Client: Which surface of the target, an HTH arsR-type domain-containing protein, does this 76-residue minibinder cover?

The target sequence is: MPSPAPDIEIAALGPAEIRSAAEVFKGLGHDGRLAALAFLADGEKSVGDICDHLHLNQPATSQILAALRASRLVAFRRDGKNVLYQLAAPELADLIRIAGRLKF

The starting binder is: MSLKERFAAALSRAEDDGDEEIAAILAEAIYNLDNYYENNGNVSEETRELYRETLSAYAKALDAYEERVGSSSSSS

Computed backbone of the complex, before any changes:
């Protein structure tokens, strides 16, 4: 089943929409950030889960997550002593999937 | 007031104000600080510098938060 996102006339995007899209792609333009976002595609993860998945230490993982927060690509919440992260929008998973399948 | 005490006070303030995103960031900062003390002497210099950079970034964000909420600075 194709993505539920509507067919959008890309040529009709206004300047604000173009700037918004550019900011999203700037946020995605990093291997560590993409790997973290891909891991989040199937649900919330703790910081510890993300550390383990990325094979990174805590401060490196925290820097990636800070960049994702600044780009507004993740949502996050406390759960006791843990902080749980998820994709800011489910459509981000589709963008990553498409980007990963492009052959250049 | 130690950096950990500053983070903890800010976390309590964010919880009281219902600022859940800020509370999550401050909780993560405390976790990084505790992790730093636990591991500082047993890691490479490269990793140790990364801890310092990360905590410095959290400390700068804390400074900005404290300024916004009106008691940011005064007692340090």
């Amino acid at each position: 089943m194709p993505s539920p996102a509507p067919d959008i006339e890309i040529a009709a995007l206004g300047p604000a929409e173009i700037r918004s899209a550019a900011e999203v792609f700037k946020g995605l333009g990093h291997d560590g950030r993409l790997a973290a976002l891909a891991f989040l595609a199937d649900g919330e993860k703790s910081v510890g889960d993300i550390c383990d998945h990325l094979h990174l230490n805590q401060p490196a993982t925290s820097q990636i997550l800070a960049a994702l927060r600044a780009s507004r690509l993740v949502a996050f919440r406390r759960d006791g002593k843990n902080v749980l992260y998820q994709l800011a929008a489910p459509e981000l998973a589709d963008l990553i999937r498409i980007a990963g399948r492009l052959k250049f | 007031m130690s950096l950990k005490e500053r983070f903890a006070a800010a976390l309590s303030r964010a919880e009281d104000d219902g600022d859940e995103e800020i509370a999550a960031i401050l909780a993560e900062a405390i976790y990084n600080l505790d992790n730093y003390y636990e591991n500082n002497g047993n890691v490479s210099e490269e990793t140790r510098e990364l801890y310092r950079e990360t905590l410095s970034a959290y400390a700068k964000a804390l400074d900005a938060y404290e300024e916004r909420v009106g008691s940011s600075s005064s007692s340090s």

Consultant: It covers a helix and the neighbouring strands. Binder helix 3 meets target P59 and Q63, helix 2 stretches from target Q58 and S62 to R69, F76 and R78, and helix 1 also reaches that R78. Every structure and outcome here is a prediction, with no binding measurement behind it.

Client: The first round changes binder S to T at position 2 and N to S at position 35. What happens?

Consultant: The design ranks better, and both mutations are kept. Position 2 lies in a loop with no lasting target contact, while the shorter serine in helix 2 only grazes target Q58, where asparagine rested against it. These contacts don't explain the gain.

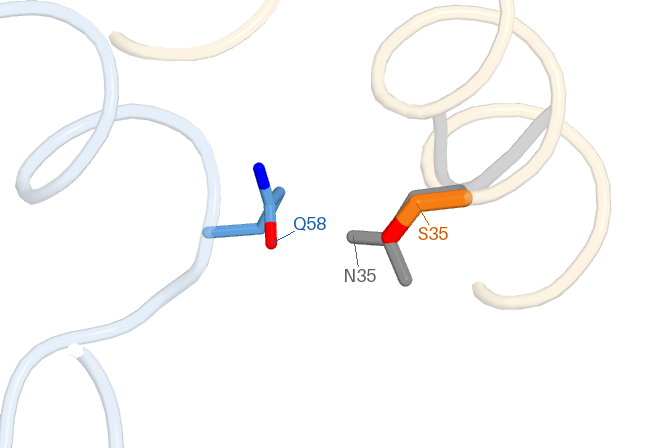
N to S at position 35 beside target Q58, with the old side chain gray, the new one orange and target residues blue. Here and below, any dashes link polar atoms that lie close in one sampled model; the text counts only contacts that most of the models share.

Client: What about E to L at position 21, in helix 2?

Consultant: That is a predicted loss. Both side chains lie against target F76, so a more hydrophobic partner for this ring is not automatically better.

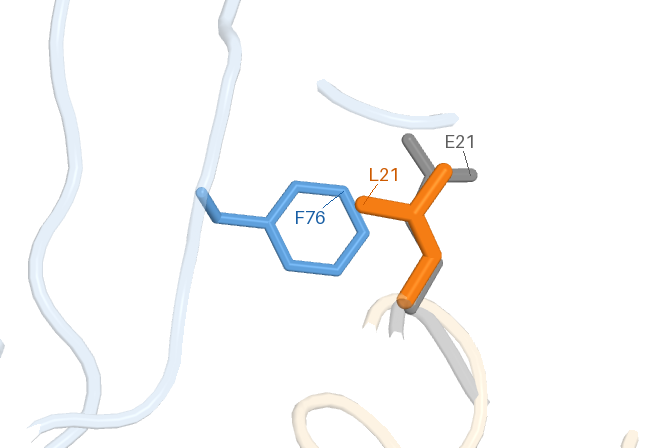
E to L at position 21, with target F76.

Client: And E to W at position 21 with T to M at position 54?

Consultant: It ranks far worse, and the binder cannot be placed reliably. In helix 3, threonine hydrogen-bonds to target Q63 and the backbone of P59. Methionine lacks that hydroxyl, though a bulky tryptophan beside target F76 could also be responsible.

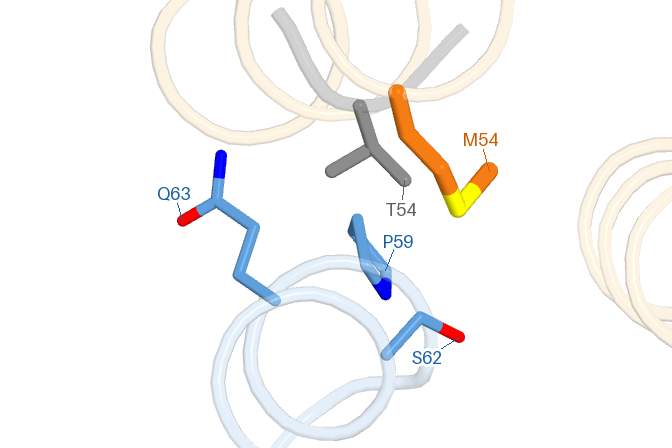
T to M at position 54, with target P59, S62 and Q63.

Client: How do A to I at position 24, N to L at position 32 and T to H at position 54 fare?

Consultant: They bring a large predicted loss, with no dependable binding arrangement. They replace a small alanine nestled against target F76, R78 and V83, an asparagine hydrogen-bonded to target S62, and that same threonine. Their effects cannot be separated.

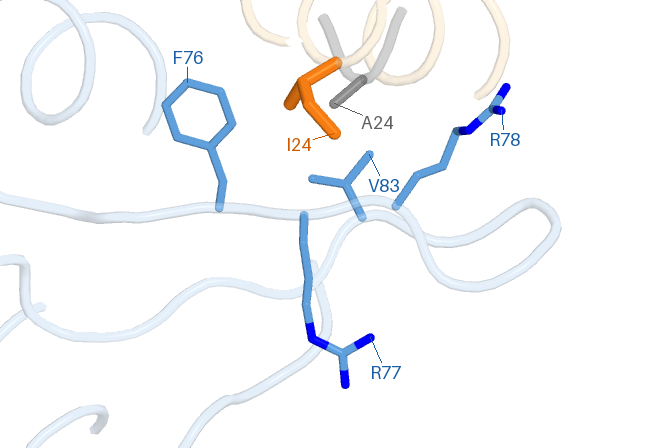
A to I at position 24, with target F76, R77, R78 and V83.

Client: Next is L to K at position 11 with A to K at position 23.

Consultant: The pair is predicted to be very damaging, leaving the binder's placement uncertain. The original residues, in helices 1 and 2, just brush target R78. Lysines there may repel its positive charge or disturb the binder's fold.

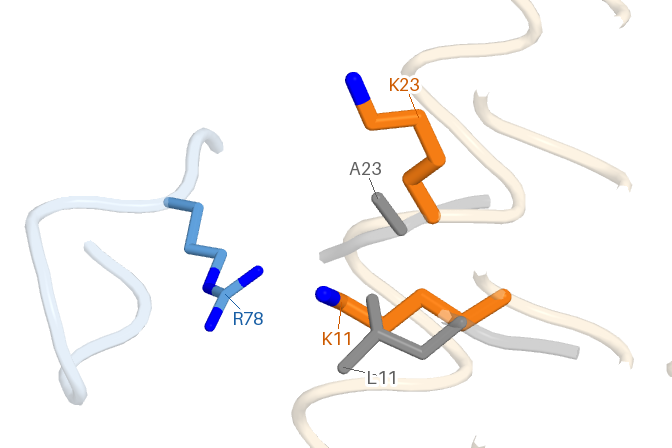
L to K at position 11 and A to K at position 23, with target R78.

Client: What of L to M at position 11 with I to Q at position 25?

Consultant: The modelled interaction gets weaker. Methionine stays at the fringe of target R78, and glutamine meets target R69 and F76 as isoleucine does. A polar amide may suit that ring less well, but neither mutation is tested alone.

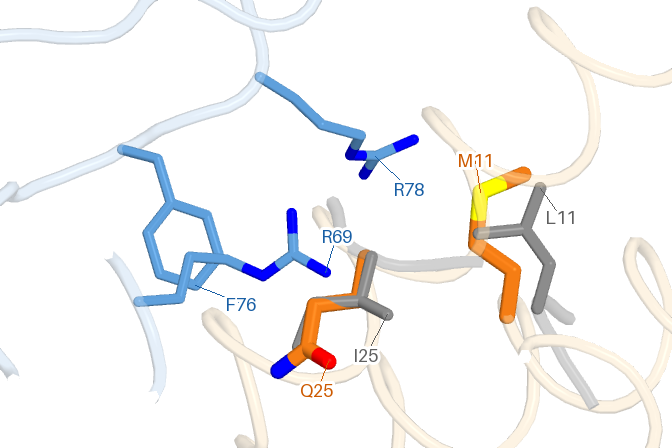
I to Q at position 25 and L to M at position 11, with target R69, F76 and R78.

Client: And A to Y at position 24?

Consultant: This ranks far worse, and no convincing complex emerges. Alanine fits closely against the target strands at F76, R78 and V83, which probably leaves no room for a ring.

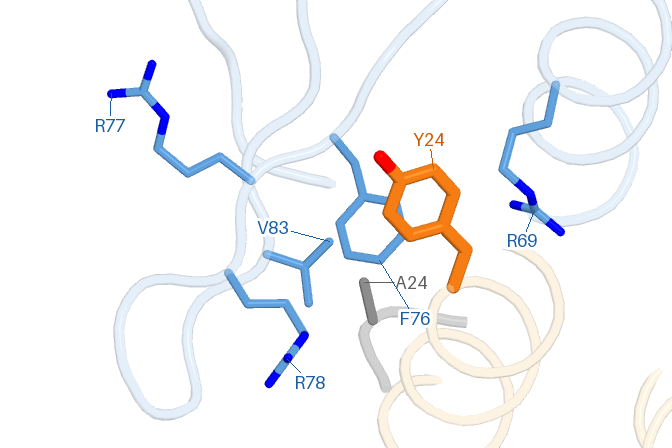
A to Y at position 24, with target F76, R77, R78 and V83.

Client: What does Y to L at position 31, in helix 2, do?

Consultant: It gives a predicted gain and joins the running best. Tyrosine leans on target Q58, whereas leucine meets target V47, plausibly a better match between aliphatic side chains. Elsewhere, binder S35 settles against target Q58, binder E53 hydrogen-bonds to target Q63, and binder A24 trades target V83 for R77. This wider adjustment may contribute.

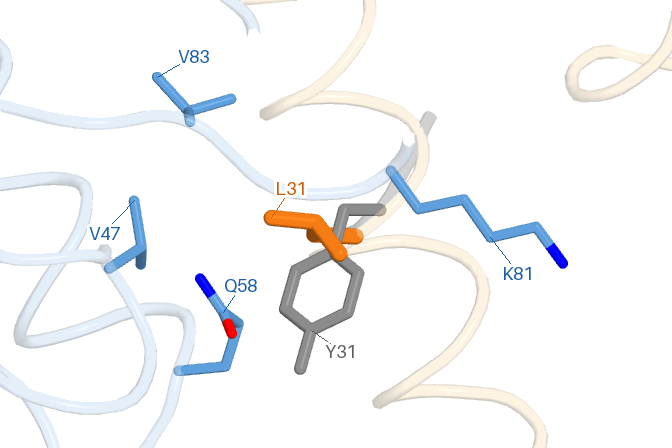
Y to L at position 31, with target V47 and Q58.

Client: This round has A to V at position 27, L to F at position 50 and Y to N at position 58.

Consultant: The modelled interaction gets much weaker. Valine reaches beyond target R78 to K81, N82 and V83, and phenylalanine beyond target P59 to A60 and Q63. However, asparagine gives up tyrosine's faint contact with target S62 and R69, and binder E28 and N32 lose their packing against target Y85 and Q58, respectively. Added bulk may be displacing more useful contacts.

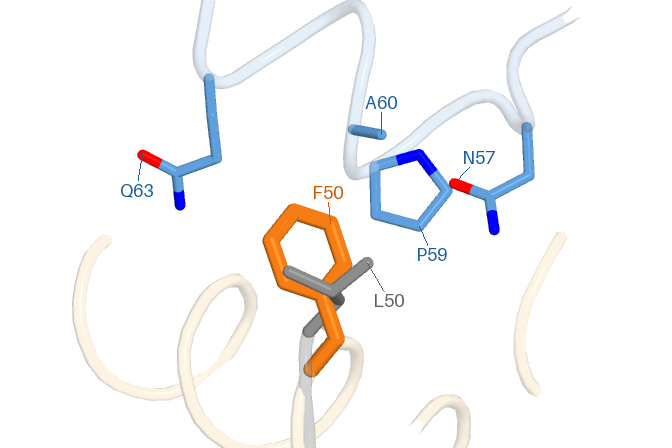
L to F at position 50, with target P59, A60 and Q63.

Client: How about E to D at position 15, Y to F at position 58 and K to D at position 60?

Consultant: Together they are predicted to be advantageous, and all are carried forward. In helix 1, aspartate preserves the salt bridge to target R78. In helix 3, phenylalanine sits against target S62, which tyrosine only skims, while binder position 60 stays off the interface. Removing the hydroxyl may let the ring fit closer, but the credit belongs to the set.

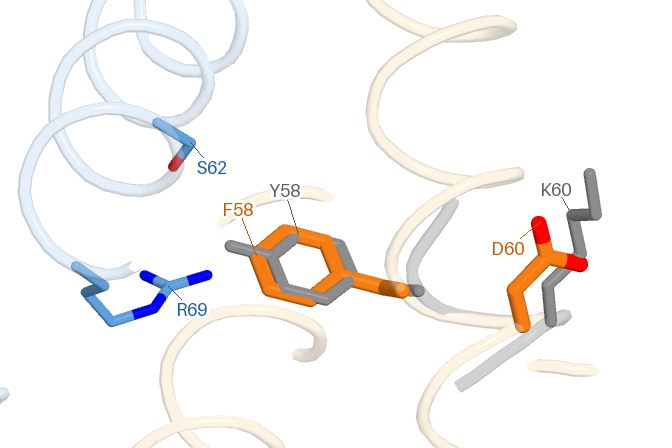
Y to F at position 58 and K to D at position 60, with target S62 and R69.

Client: And L to W at position 11?

Consultant: It ranks worse. Leucine by now rests against target R78. Tryptophan keeps that contact and adds target K81, while binder L50 gains target A60. The extra contacts don't explain the loss, though the large ring may fit awkwardly.

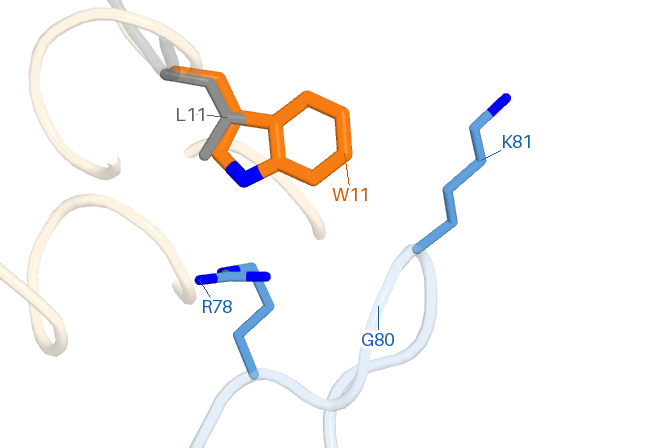
L to W at position 11, with target R78, G80 and K81.

Client: What follows from Y to R at position 51, in helix 3?

Consultant: A large predicted loss. Tyrosine lies against target P59, which arginine hardly reaches. Aromatic faces pair well with proline rings, and losing that pairing seems to outweigh binder L50's new contacts with target A60 and Q63.

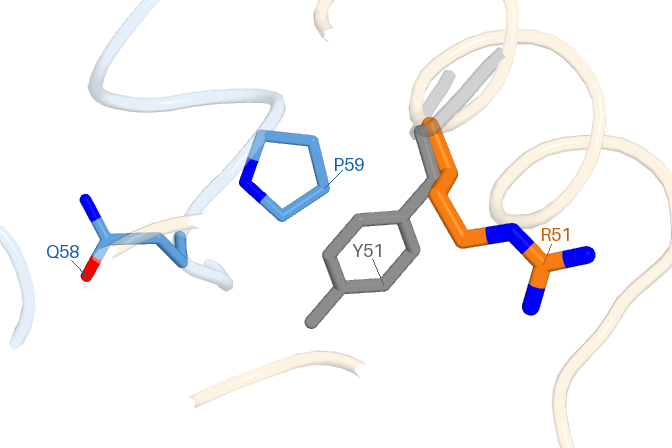
Y to R at position 51, with target Q58 and P59.

Client: What about G to A at position 70 with S to A at position 71?

Consultant: The ranking is about the same, so the running best stands. These loop positions make no sustained target contact before or after. Binder L50 again picks up target A60 and Q63, without evident benefit.

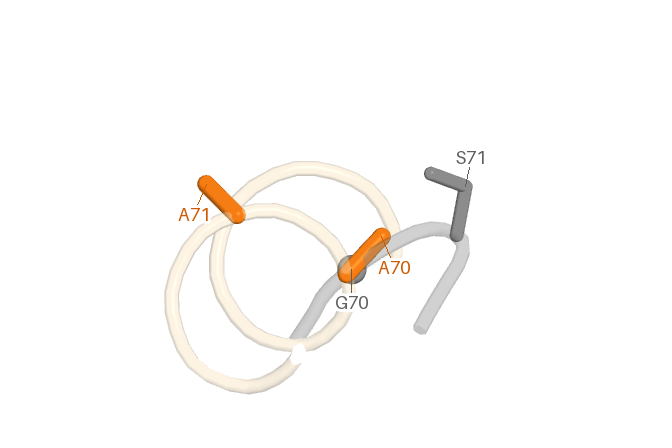
G to A at position 70 and S to A at position 71, with no target residue near enough to draw.

Client: How does N to D at position 32, in helix 2, fare?

Consultant: The modelled interaction gets weaker. Aspartate keeps the contacts with target Q58 and S62 and adds a hydrogen bond to Q58, while binder L50 gains target A60. Yet binder T54 loses its hydrogen bonds to target P59 and Q63, suggesting that a local improvement costs more on the neighbouring helix.

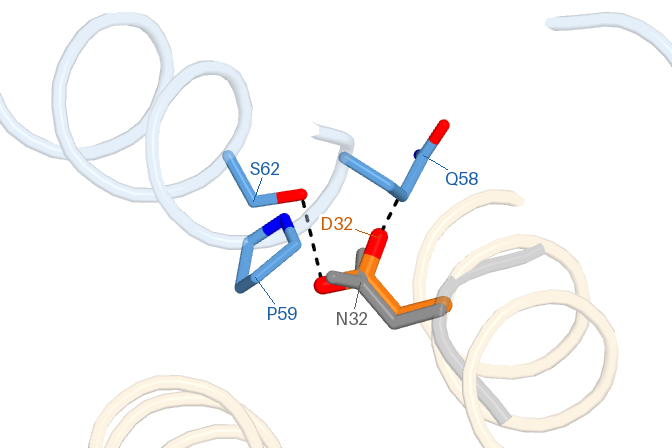
N to D at position 32, with target Q58, P59 and S62.

Client: And A to L at position 24 with N to L at position 32?

Consultant: That is predicted to be very damaging. Binder L24 still meets target F76, R77 and R78, but binder L32 exchanges the hydrogen bond to target S62 for contact with P59. Binder L31 moves from target V47 to Q58, N82 and V83, and binder L11 and E21 lose their packing against target R78 and F76, respectively. The binder appears to shift, and either mutation could cause it.

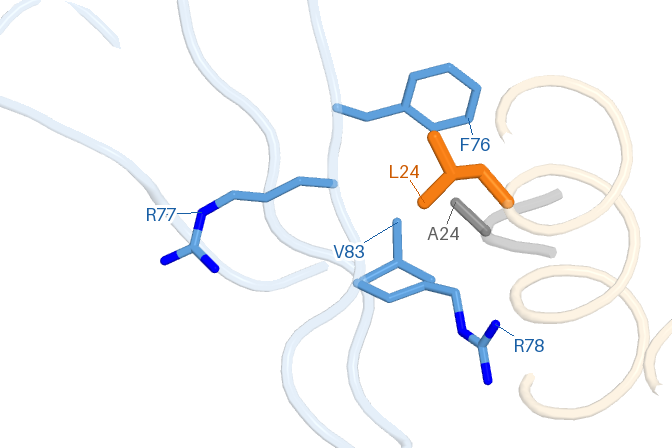
A to L at position 24, with target F76, R77, R78 and V83.

Client: What does S to E at position 12 do?

Consultant: It is predicted to be tolerated, with no real change, and isn't kept. Neither side chain at this helix 1 position engages the target consistently.

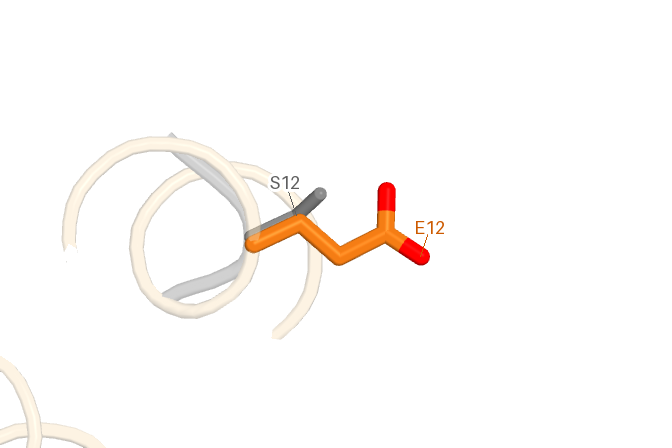
S to E at position 12, with no target residue near enough to draw.

Client: And Y to E at position 37?

Consultant: It ranks about level with the running best, which stays in place. This helix 2 position has no stable target contact with either residue.

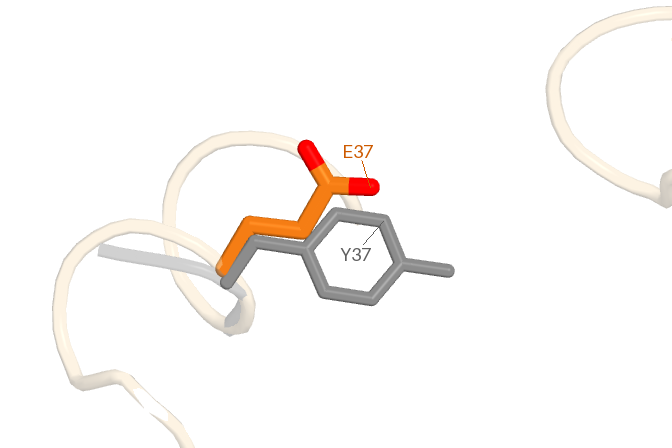
Y to E at position 37, with no target residue near enough to draw.

Client: Which design is best overall?

Consultant: The one carrying T2, D15, L31, S35, F58 and D60. It ranks far better than the start, and its interface is predicted with confidence.

Its sequence is: MTLKERFAAALSRADDDGDEEIAAILAEAILNLDSYYENNGNVSEETRELYRETLSAFADALDAYEERVGSSSSSS

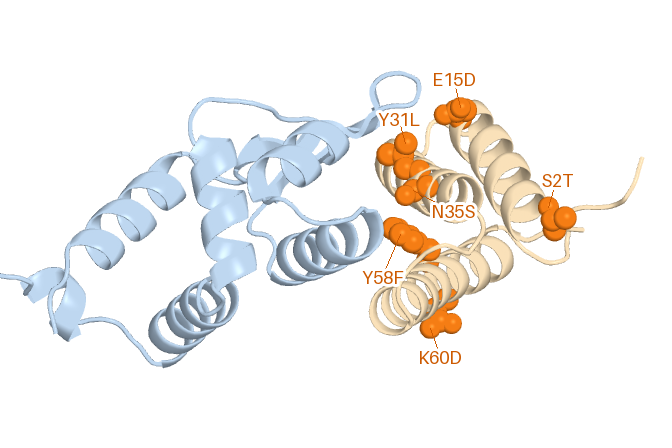
The whole final complex, with the target pale blue, the binder pale orange and side chains that differ from the start as orange spheres.

Client: So what does this target want from a binder?

Consultant: Against the target's strands, the predictions favor a small alanine at binder position 24, with E21 and I25 beside target F76. Target R78 takes an acidic partner at binder position 15, flanked by binder L11 and A27. Binder E28, never varied, forms a salt bridge with target R69 and hydrogen bonds with S62 and Y85.

Against the target's helices, they favor an aliphatic leucine at binder position 31 for target V47, a neutral asparagine at 32 for target Q58 and S62, an aromatic tyrosine at 51 for target P59, and threonine's hydroxyl at 54 for target P59 and Q63. Binder S35 and F58 also belong to the favored design, though they, like binder D15, I25, A27 and T54, are judged only through combined mutations.

The predictions argue against bulk at binder positions 11 and 24, hydrophobic replacements at 21, aspartate at 32, arginine at 51 and paired lysines near target R78. Above all, they favor preserving the existing close fit and hydrogen bonds over simply adding contacts.